The binder, a nanobody, covered a largely hydrophobic surface of strands and adjoining loops on its target, a bacterial BrnT family toxin. The structures were computed, and every effect on binding is a judgment drawn from the modelled interface, with nothing measured.

Target sequence: MPDLRRSERLPWARPMLDNADAMEVLDWDFKEGDGIVKTYVWLKDFDYLMVLKKYPDGRRRLITSFWVEYQNTRRKLEKKYDRRIR

Starting nanobody: QVQLQESGGGLVQAGGSLRLSCAASGRTIINYLVGWFRQAPGKEREFVAAINVIDGSTNYADSVKGRFTISRDNAKNTVYLQMNSLKPEDTAVYYCAAYDLLNYGNQEYYWGQGTQVTVSS

Predicted starting complex, target first:
């Protein structure tokens, strides 16, 4: 099983075999205007966002996390997702 | 690694109250996001409430704000949902779910088996 890193880059859906659908998670990297690369992890079912700093060696450090309460915040997140580093 | 067991469900008249418990075992949930979801027959699963166990902050679906309160007891490794002013529309199976905030890349979601809440008119 040589390349687990590709598996780690897939969407973070975890299927529930019981009475629930898989949890919807969007994660992506995004280069901000200041050049810093951040990783966004959006737990959409909880409507919770984590933002991490991504270092050149691939390590990540949590910067902030918060509840996504407002529709304008959701729209901004969707725009960043559309322009994510692929 | 984490097992979640819900309890506290039952039959209650409209206007009544219930307290659901989500007891975790295997590992402490002090660094977890824990939430309640519900699913009524023939409907999609919906979010009810969640708590960030690290800082105690909470989030609620609009349909339950002011009536439901989520809380934690770290000593008991347990999260509660206090449900007041219950309505027939609250009838559903309630599921507890947990996500490890400090291990985001592991995608370890944990779900309980569910507890039935039935609110009669």

Numbering runs sequentially along each chain, without an antibody scheme. At the outset, the binder's framework and first two CDRs gathered around the target's Phe46, Tyr48 and Trp67, while CDR3 reached across its Val41, Leu43 and Met50 toward Met23. Each design was made from the best so far, the working design.

## Design 1

The verdict on I51L, N52G and Y109D was greatly reduced predicted binding. In CDR2, position 51 still only grazed the target, but glycine gave up Asn52's hydrogen bond to the target's Tyr48. In CDR3, Asp109 gained a salt bridge to the target's Arg9 and a backbone hydrogen bond at Met23, but lost tyrosine's packing on Arg14 and Val25. The pose shifted, and the new bonds apparently did not cover the losses.

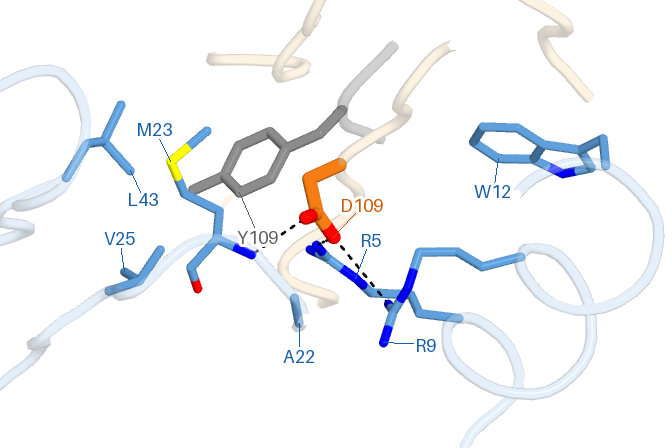
Y109D near Arg9, Met23 and Val25, with the old side chain gray, the new one orange and target residues blue. Throughout, dashed lines are the polar contacts of just the one model drawn; the discussion ignores those that don't recur across predictions.

## Design 2

Set against the working design, G105D with Q107K gave indistinguishable predicted binding. Neither residue at CDR3 position 105 held a steady contact. Gln107 had lain against the target's Trp12 and hydrogen-bonded through the backbone to Arg14; in a shifted pose, lysine formed a salt bridge with Asp27 instead, seemingly an even trade.

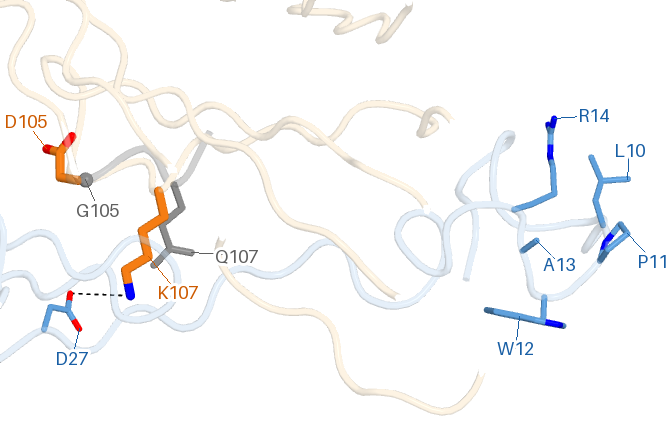
Q107K and G105D with the target's Trp12, Arg14 and Asp27.

## Design 3

Next came T58D with N59L in CDR2, and modelled binding was on par with the working design. Position 58 stayed peripheral. Leu59 kept asparagine's contact with the target's Trp67 and added Glu69, but the binder's Phe47 came off the target's Phe46, perhaps cancelling any gain.

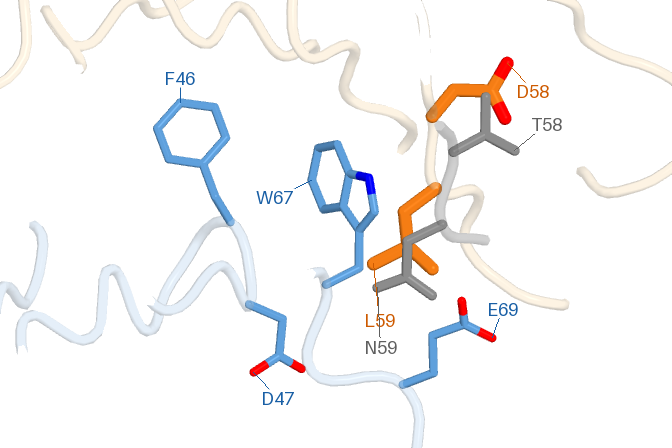
N59L and T58D beside the target's Trp67 and Glu69.

## Design 4

The T58I, Y99M and Y109Q variant was predicted to be about an equivalent binder. Position 58 again hardly engaged. As the pose moved, CDR3's Met99 kept the target's Leu43 and exchanged Met50 for Met23 and Val25. Gln109 left Val25 and hydrogen-bonded to the Met23 backbone, so methionine may have covered the surface that Tyr109 vacated.

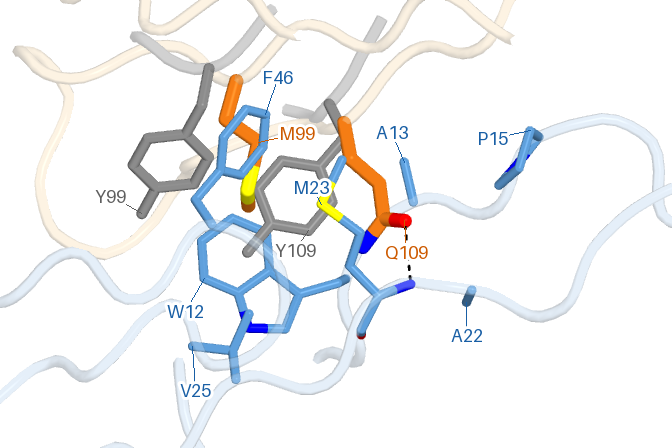
Y109Q and Y99M near the target's Ala22, Met23 and Val25.

## Design 5

The predicted affinity conferred by G35R with S57K trailed far behind the working design, and no reliable pose emerged. CDR1's Gly35 had sat at the edge of the target's Phe46, and CDR2's Ser57 had hydrogen-bonded to Trp67. Long, charged side chains may have fitted poorly beside those rings.

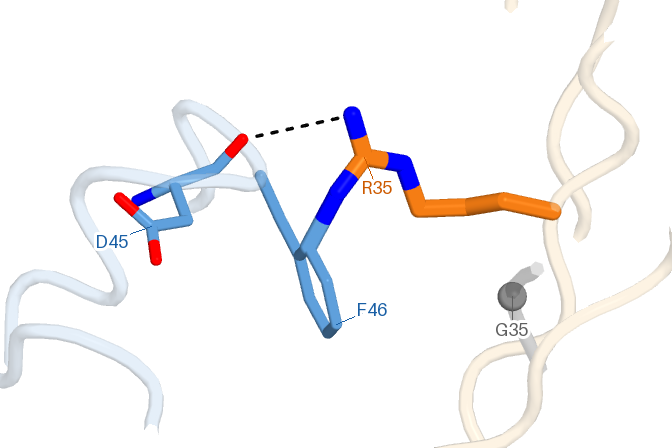
G35R with the target's Asp45 and Phe46.

## Design 6

For L33Y with Y104F, the computed verdict was much weaker binding, and the binder could not be placed with confidence. CDR1's Leu33 had nestled among the target's Phe46, Tyr48 and Trp67, where tyrosine may have been too bulky. CDR3's Tyr104, which had covered Val41, Met50, Leu52 and Arg60, also lost its hydroxyl, so either change could have been responsible.

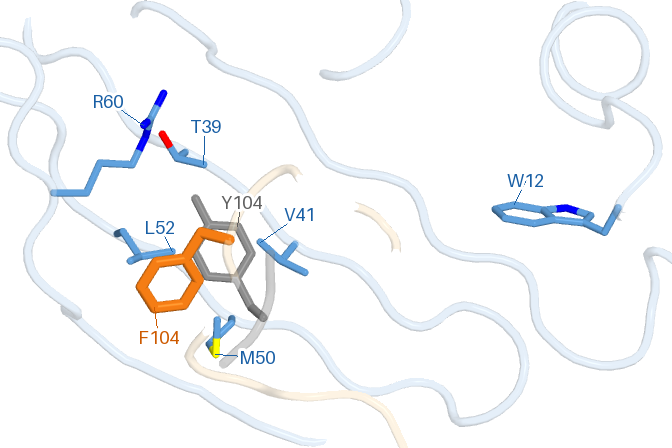
Y104F with the target's Val41, Met50, Leu52 and Arg60.

## Design 7

Compared with the working design, A50F, N59D and Q107Y gave far inferior predicted binding. Without a trustworthy pose, only the old contacts offered clues. CDR2's Ala50 had fitted against the target's Phe46 and Trp67, plausibly leaving no room for a ring, though the changes also disturbed Asn59 on Trp67 and Gln107 on Trp12.

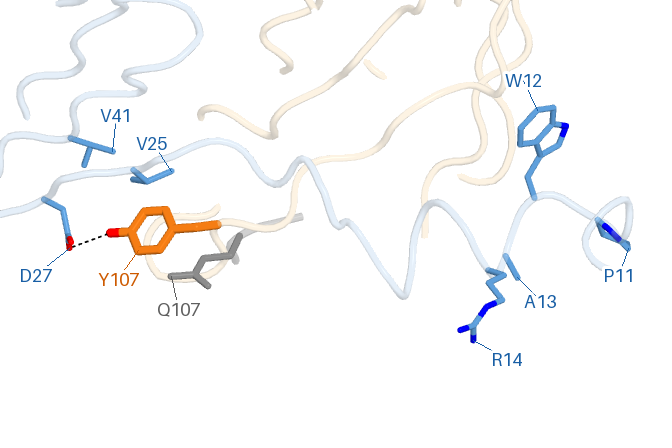
Q107Y with the target's Trp12, Arg14 and Asp27.

## Design 8

With Q107S and Y109H, binding was expected to be roughly level with the working design. Ser107 abandoned glutamine's contacts, while His109 traded packing on the target's Arg14 and Val25 for Ala22 and hydrogen bonds to the backbone of Asp21 and Met23. Those bonds may have compensated, or the lost contacts mattered little.

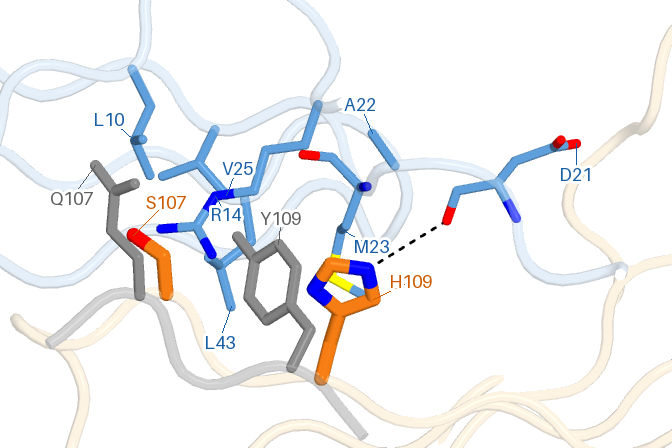
Y109H and Q107S near the target's Asp21, Ala22 and Met23.

## Design 9

The L33P and Y99T variant was modelled as a weaker binder. Pro33 retained leucine's aromatic neighbours and added the target's Leu43, but the shorter Thr99 no longer reached Met50. The pose shifted, and the binder's Leu101 moved from Tyr48 to Leu43. Smaller side chains probably filled this hydrophobic surface less well.

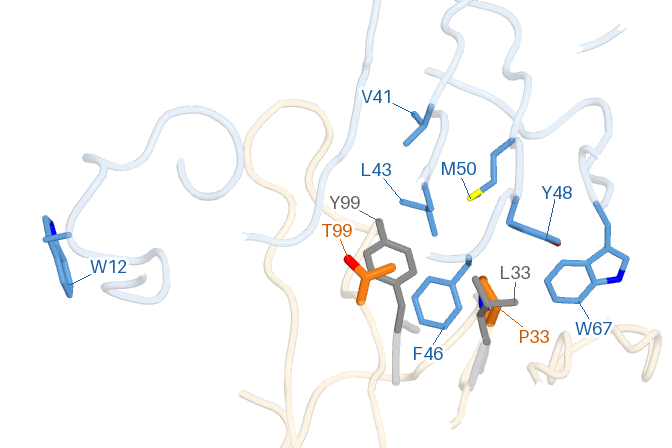
L33P and Y99T among the target's Leu43, Phe46, Tyr48 and Met50.

## Design 10

The predicted affinity of Y104W with Q107K exceeded that of the working design, and both changes were carried forward. Trp104 kept tyrosine's contacts and extended to the target's Thr39. Lys107 left Trp12 and Arg14 to lie along Val25 and pair with Asp27. Since Q107K had been neutral alongside G105D, the broader indole was a plausible contributor, though it was not tested alone.

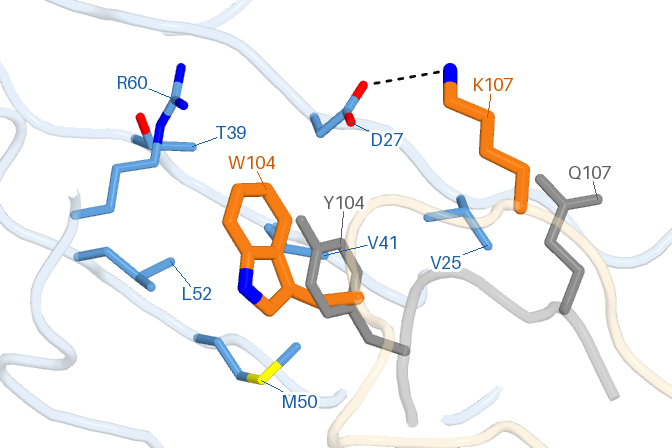
Y104W and Q107K with the target's Val25, Asp27, Thr39 and Val41.

## Design 11

The verdict on A50W with N52Y was a steep fall in predicted binding. The pose changed, with Trp50 lying on the target's Tyr48, Leu62 and Ser65, and Tyr52 lacking asparagine's hydrogen bond. The binder's Leu33 and Ser57 lost Trp67, and its Phe47 lost Phe46. As with A50F, extra bulk seemed to prevent the original seating.

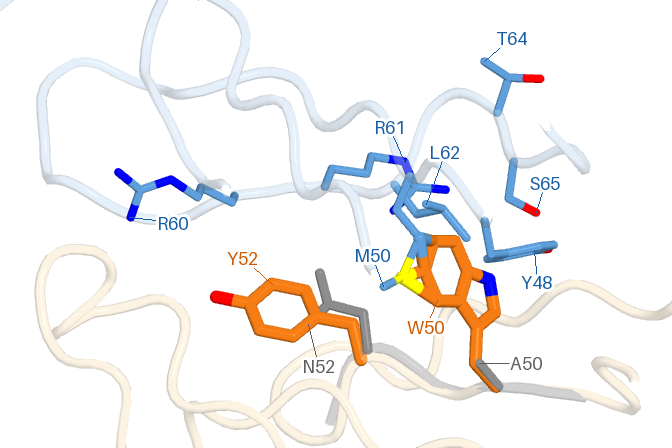
A50W and N52Y near the target's Tyr48, Leu62 and Ser65, with the old binder laid onto the new pose.

## Design 12

Set against the working design, Y99F with G105R gave superior modelled binding, and both changes were kept. Tyr99 had by then rested only on the target's Leu43; phenylalanine added Val25, a nonpolar neighbour suited to a ring without a hydroxyl. The binder's Trp104 also reached Asp27, and its Trp111 reached Ala20. Arg105 sat near the target's like-charged Arg60, which did not explain a gain.

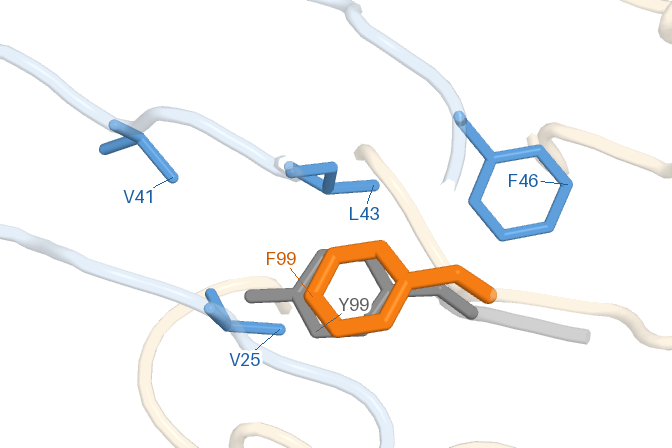
Y99F with the target's Val25 and Leu43.

## Design 13

Here the changes were L33H, N59H and R105F, and predicted binding was far weaker than the working design's. The contacts gave little explanation: His33 kept leucine's partners and added the target's Leu43, His59 gained a hydrogen bond to Asp47, and Phe105 held no steady contact. Burying a polar histidine at position 33 may have been costly.

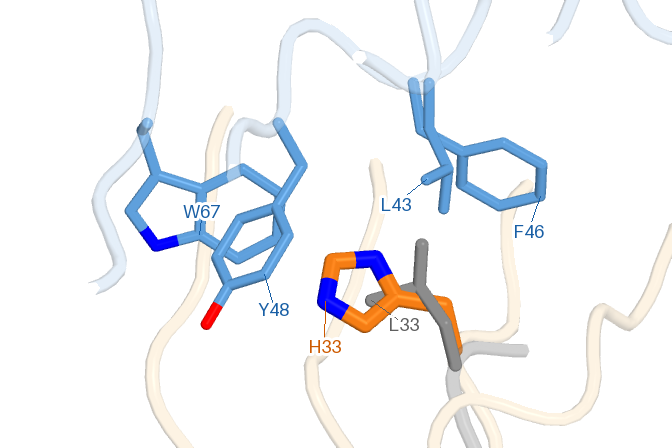
L33H among the target's Leu43, Phe46, Tyr48 and Trp67.

## Design 14

The V34N, N59D and L101T variant was expected to be a weaker binder. CDR1 position 34 remained marginal. Asp59 stayed on the target's Trp67 but brought negative charge near Glu69, while CDR3's Thr101 kept Met50 and lost leucine's contact with Tyr48. The pose shifted, and both repulsion and reduced packing may have contributed.

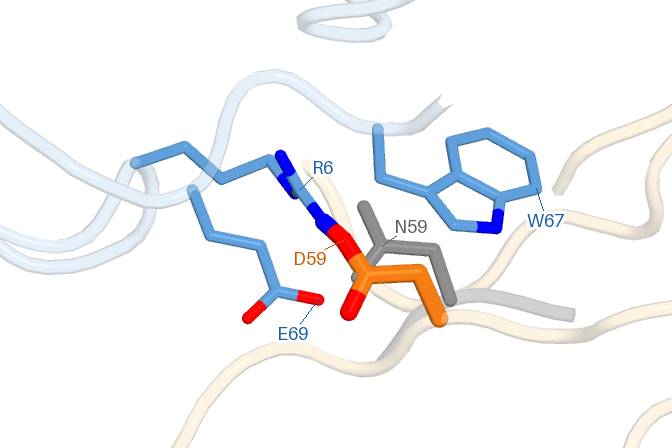
N59D near the target's Trp67 and Glu69, with the old binder laid onto the new pose.

## Design 15

The computed affinity conferred by T28S, I54G and Y109F surpassed that of the working design, and all three were adopted. Positions 28 and 54, in CDR1 and CDR2, had no steady contact before or after. Tyr109 had retained only the target's Met23, whereas phenylalanine also met Val25 and Phe46, making hydrophobic packing the likeliest explanation. The binder's Asn59 gained a hydrogen bond to the Phe46 backbone and its Tyr95 reached Met16, although Trp111 left Ala20.

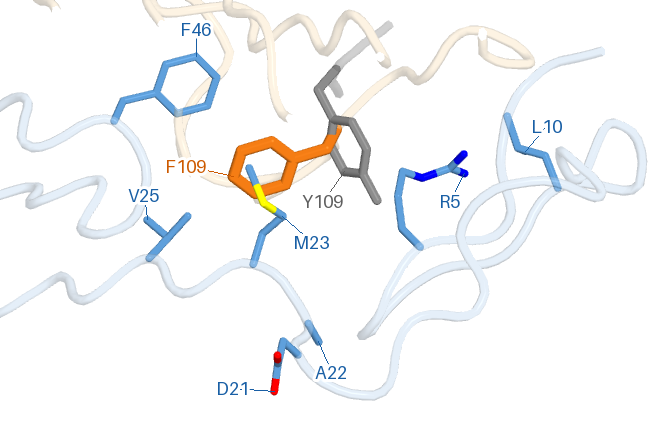
Y109F with the target's Met23, Val25 and Phe46.

## Design 16

For V34K, T58V and F99M, the prediction was reduced binding. Positions 34 and 58 stayed at the fringe, while Met99 held the target's Leu43 but lost phenylalanine's contact with Val25, which it had reached in Design 4. That loss, with the binder's Tyr95 leaving Met16, may have outweighed new hydrogen bonds from its Arg45 to the target's backbone.

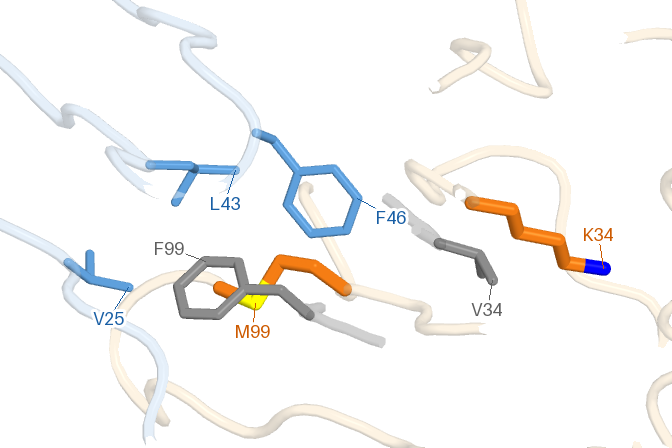
F99M and V34K with the target's Val25, Leu43 and Phe46.

## Design 17

Compared with the working design, A97V with W104Y gave much the same modelled binding. Tyr104 kept the target's Val41 and touched Leu52, but gave up Asp27, Thr39 and Met50. At the base of CDR3, Val97 pressed on Phe46, which alanine had only brushed. The changes may have offset each other, or tyrosine may have been sufficient.

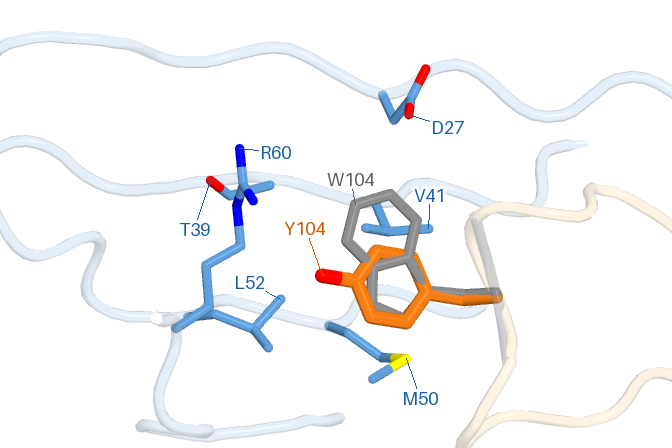
W104Y with the target's Thr39, Val41, Met50 and Leu52.

## Design 18

With W104F and Y110W, predicted binding was weaker than the working design's. Phe104 covered the target's Val41, Met50 and Leu52 but lost the polar Asp27 and Thr39, and CDR3's Trp110 merely skimmed Pro11. Both designs containing Phe104 fared poorly, hinting that this partly polar site preferred a ring bearing a polar group.

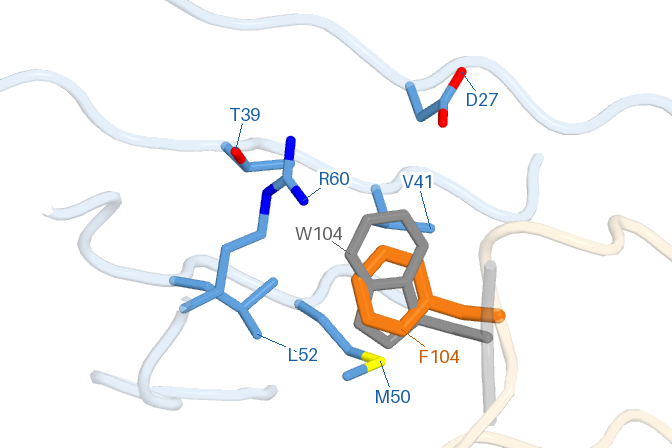
W104F with the target's Asp27, Thr39, Val41 and Met50.

## What the target favored

The best overall was Design 15, which carried T28S, I54G, Y99F, Y104W, G105R, Q107K and Y109F. It had a confidently modelled interface and was predicted to bind far better than the starting nanobody.

Final nanobody: QVQLQESGGGLVQAGGSLRLSCAASGRSIINYLVGWFRQAPGKEREFVAAINVGDGSTNYADSVKGRFTISRDNAKNTVYLQMNSLKPEDTAVYYCAAFDLLNWRNKEFYWGQGTQVTVSS

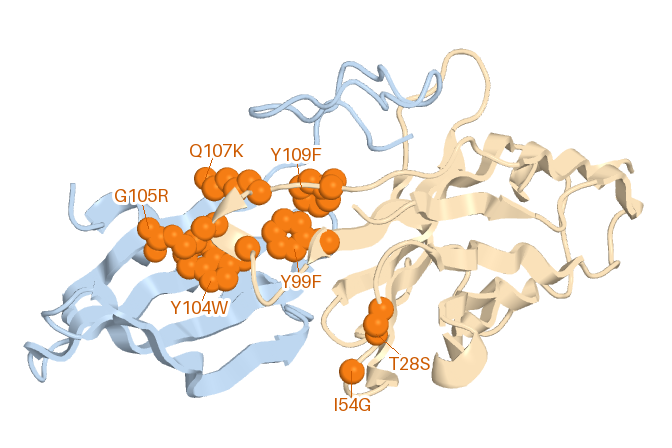
The final complex, with the target pale blue, the binder pale orange and side chains differing from the start as orange spheres.

Changes always came in groups, so individual preferences remain inferences. Around the target's Phe46, Tyr48 and Trp67, the predictions favored keeping the binder's original fit: Leu33, Leu101, a small Ala50, framework Phe37 and Phe47, and hydrogen bonds from Asn52, Ser57 and Asn59.

Across the target's Met23, Val25 and Leu43, they favored nonpolar rings at binder positions 99 and 109. Position 104, over Val41 and Met50, suited tryptophan, or tyrosine alongside Val97, and Lys107 supplied a partner for Asp27. Serine 28, glycine 54 and arginine 105 were retained without a clear contact benefit.

The predictions argued against replacing Leu33, adding bulk at 50, placing an acid at 59 near the target's Glu69, shrinking 99 or 101 to threonine, or using phenylalanine at 104. Overall, they favored preserving the snug fit at the target's aromatic cluster while extending CDR3's packing over the neighbouring hydrophobic strands.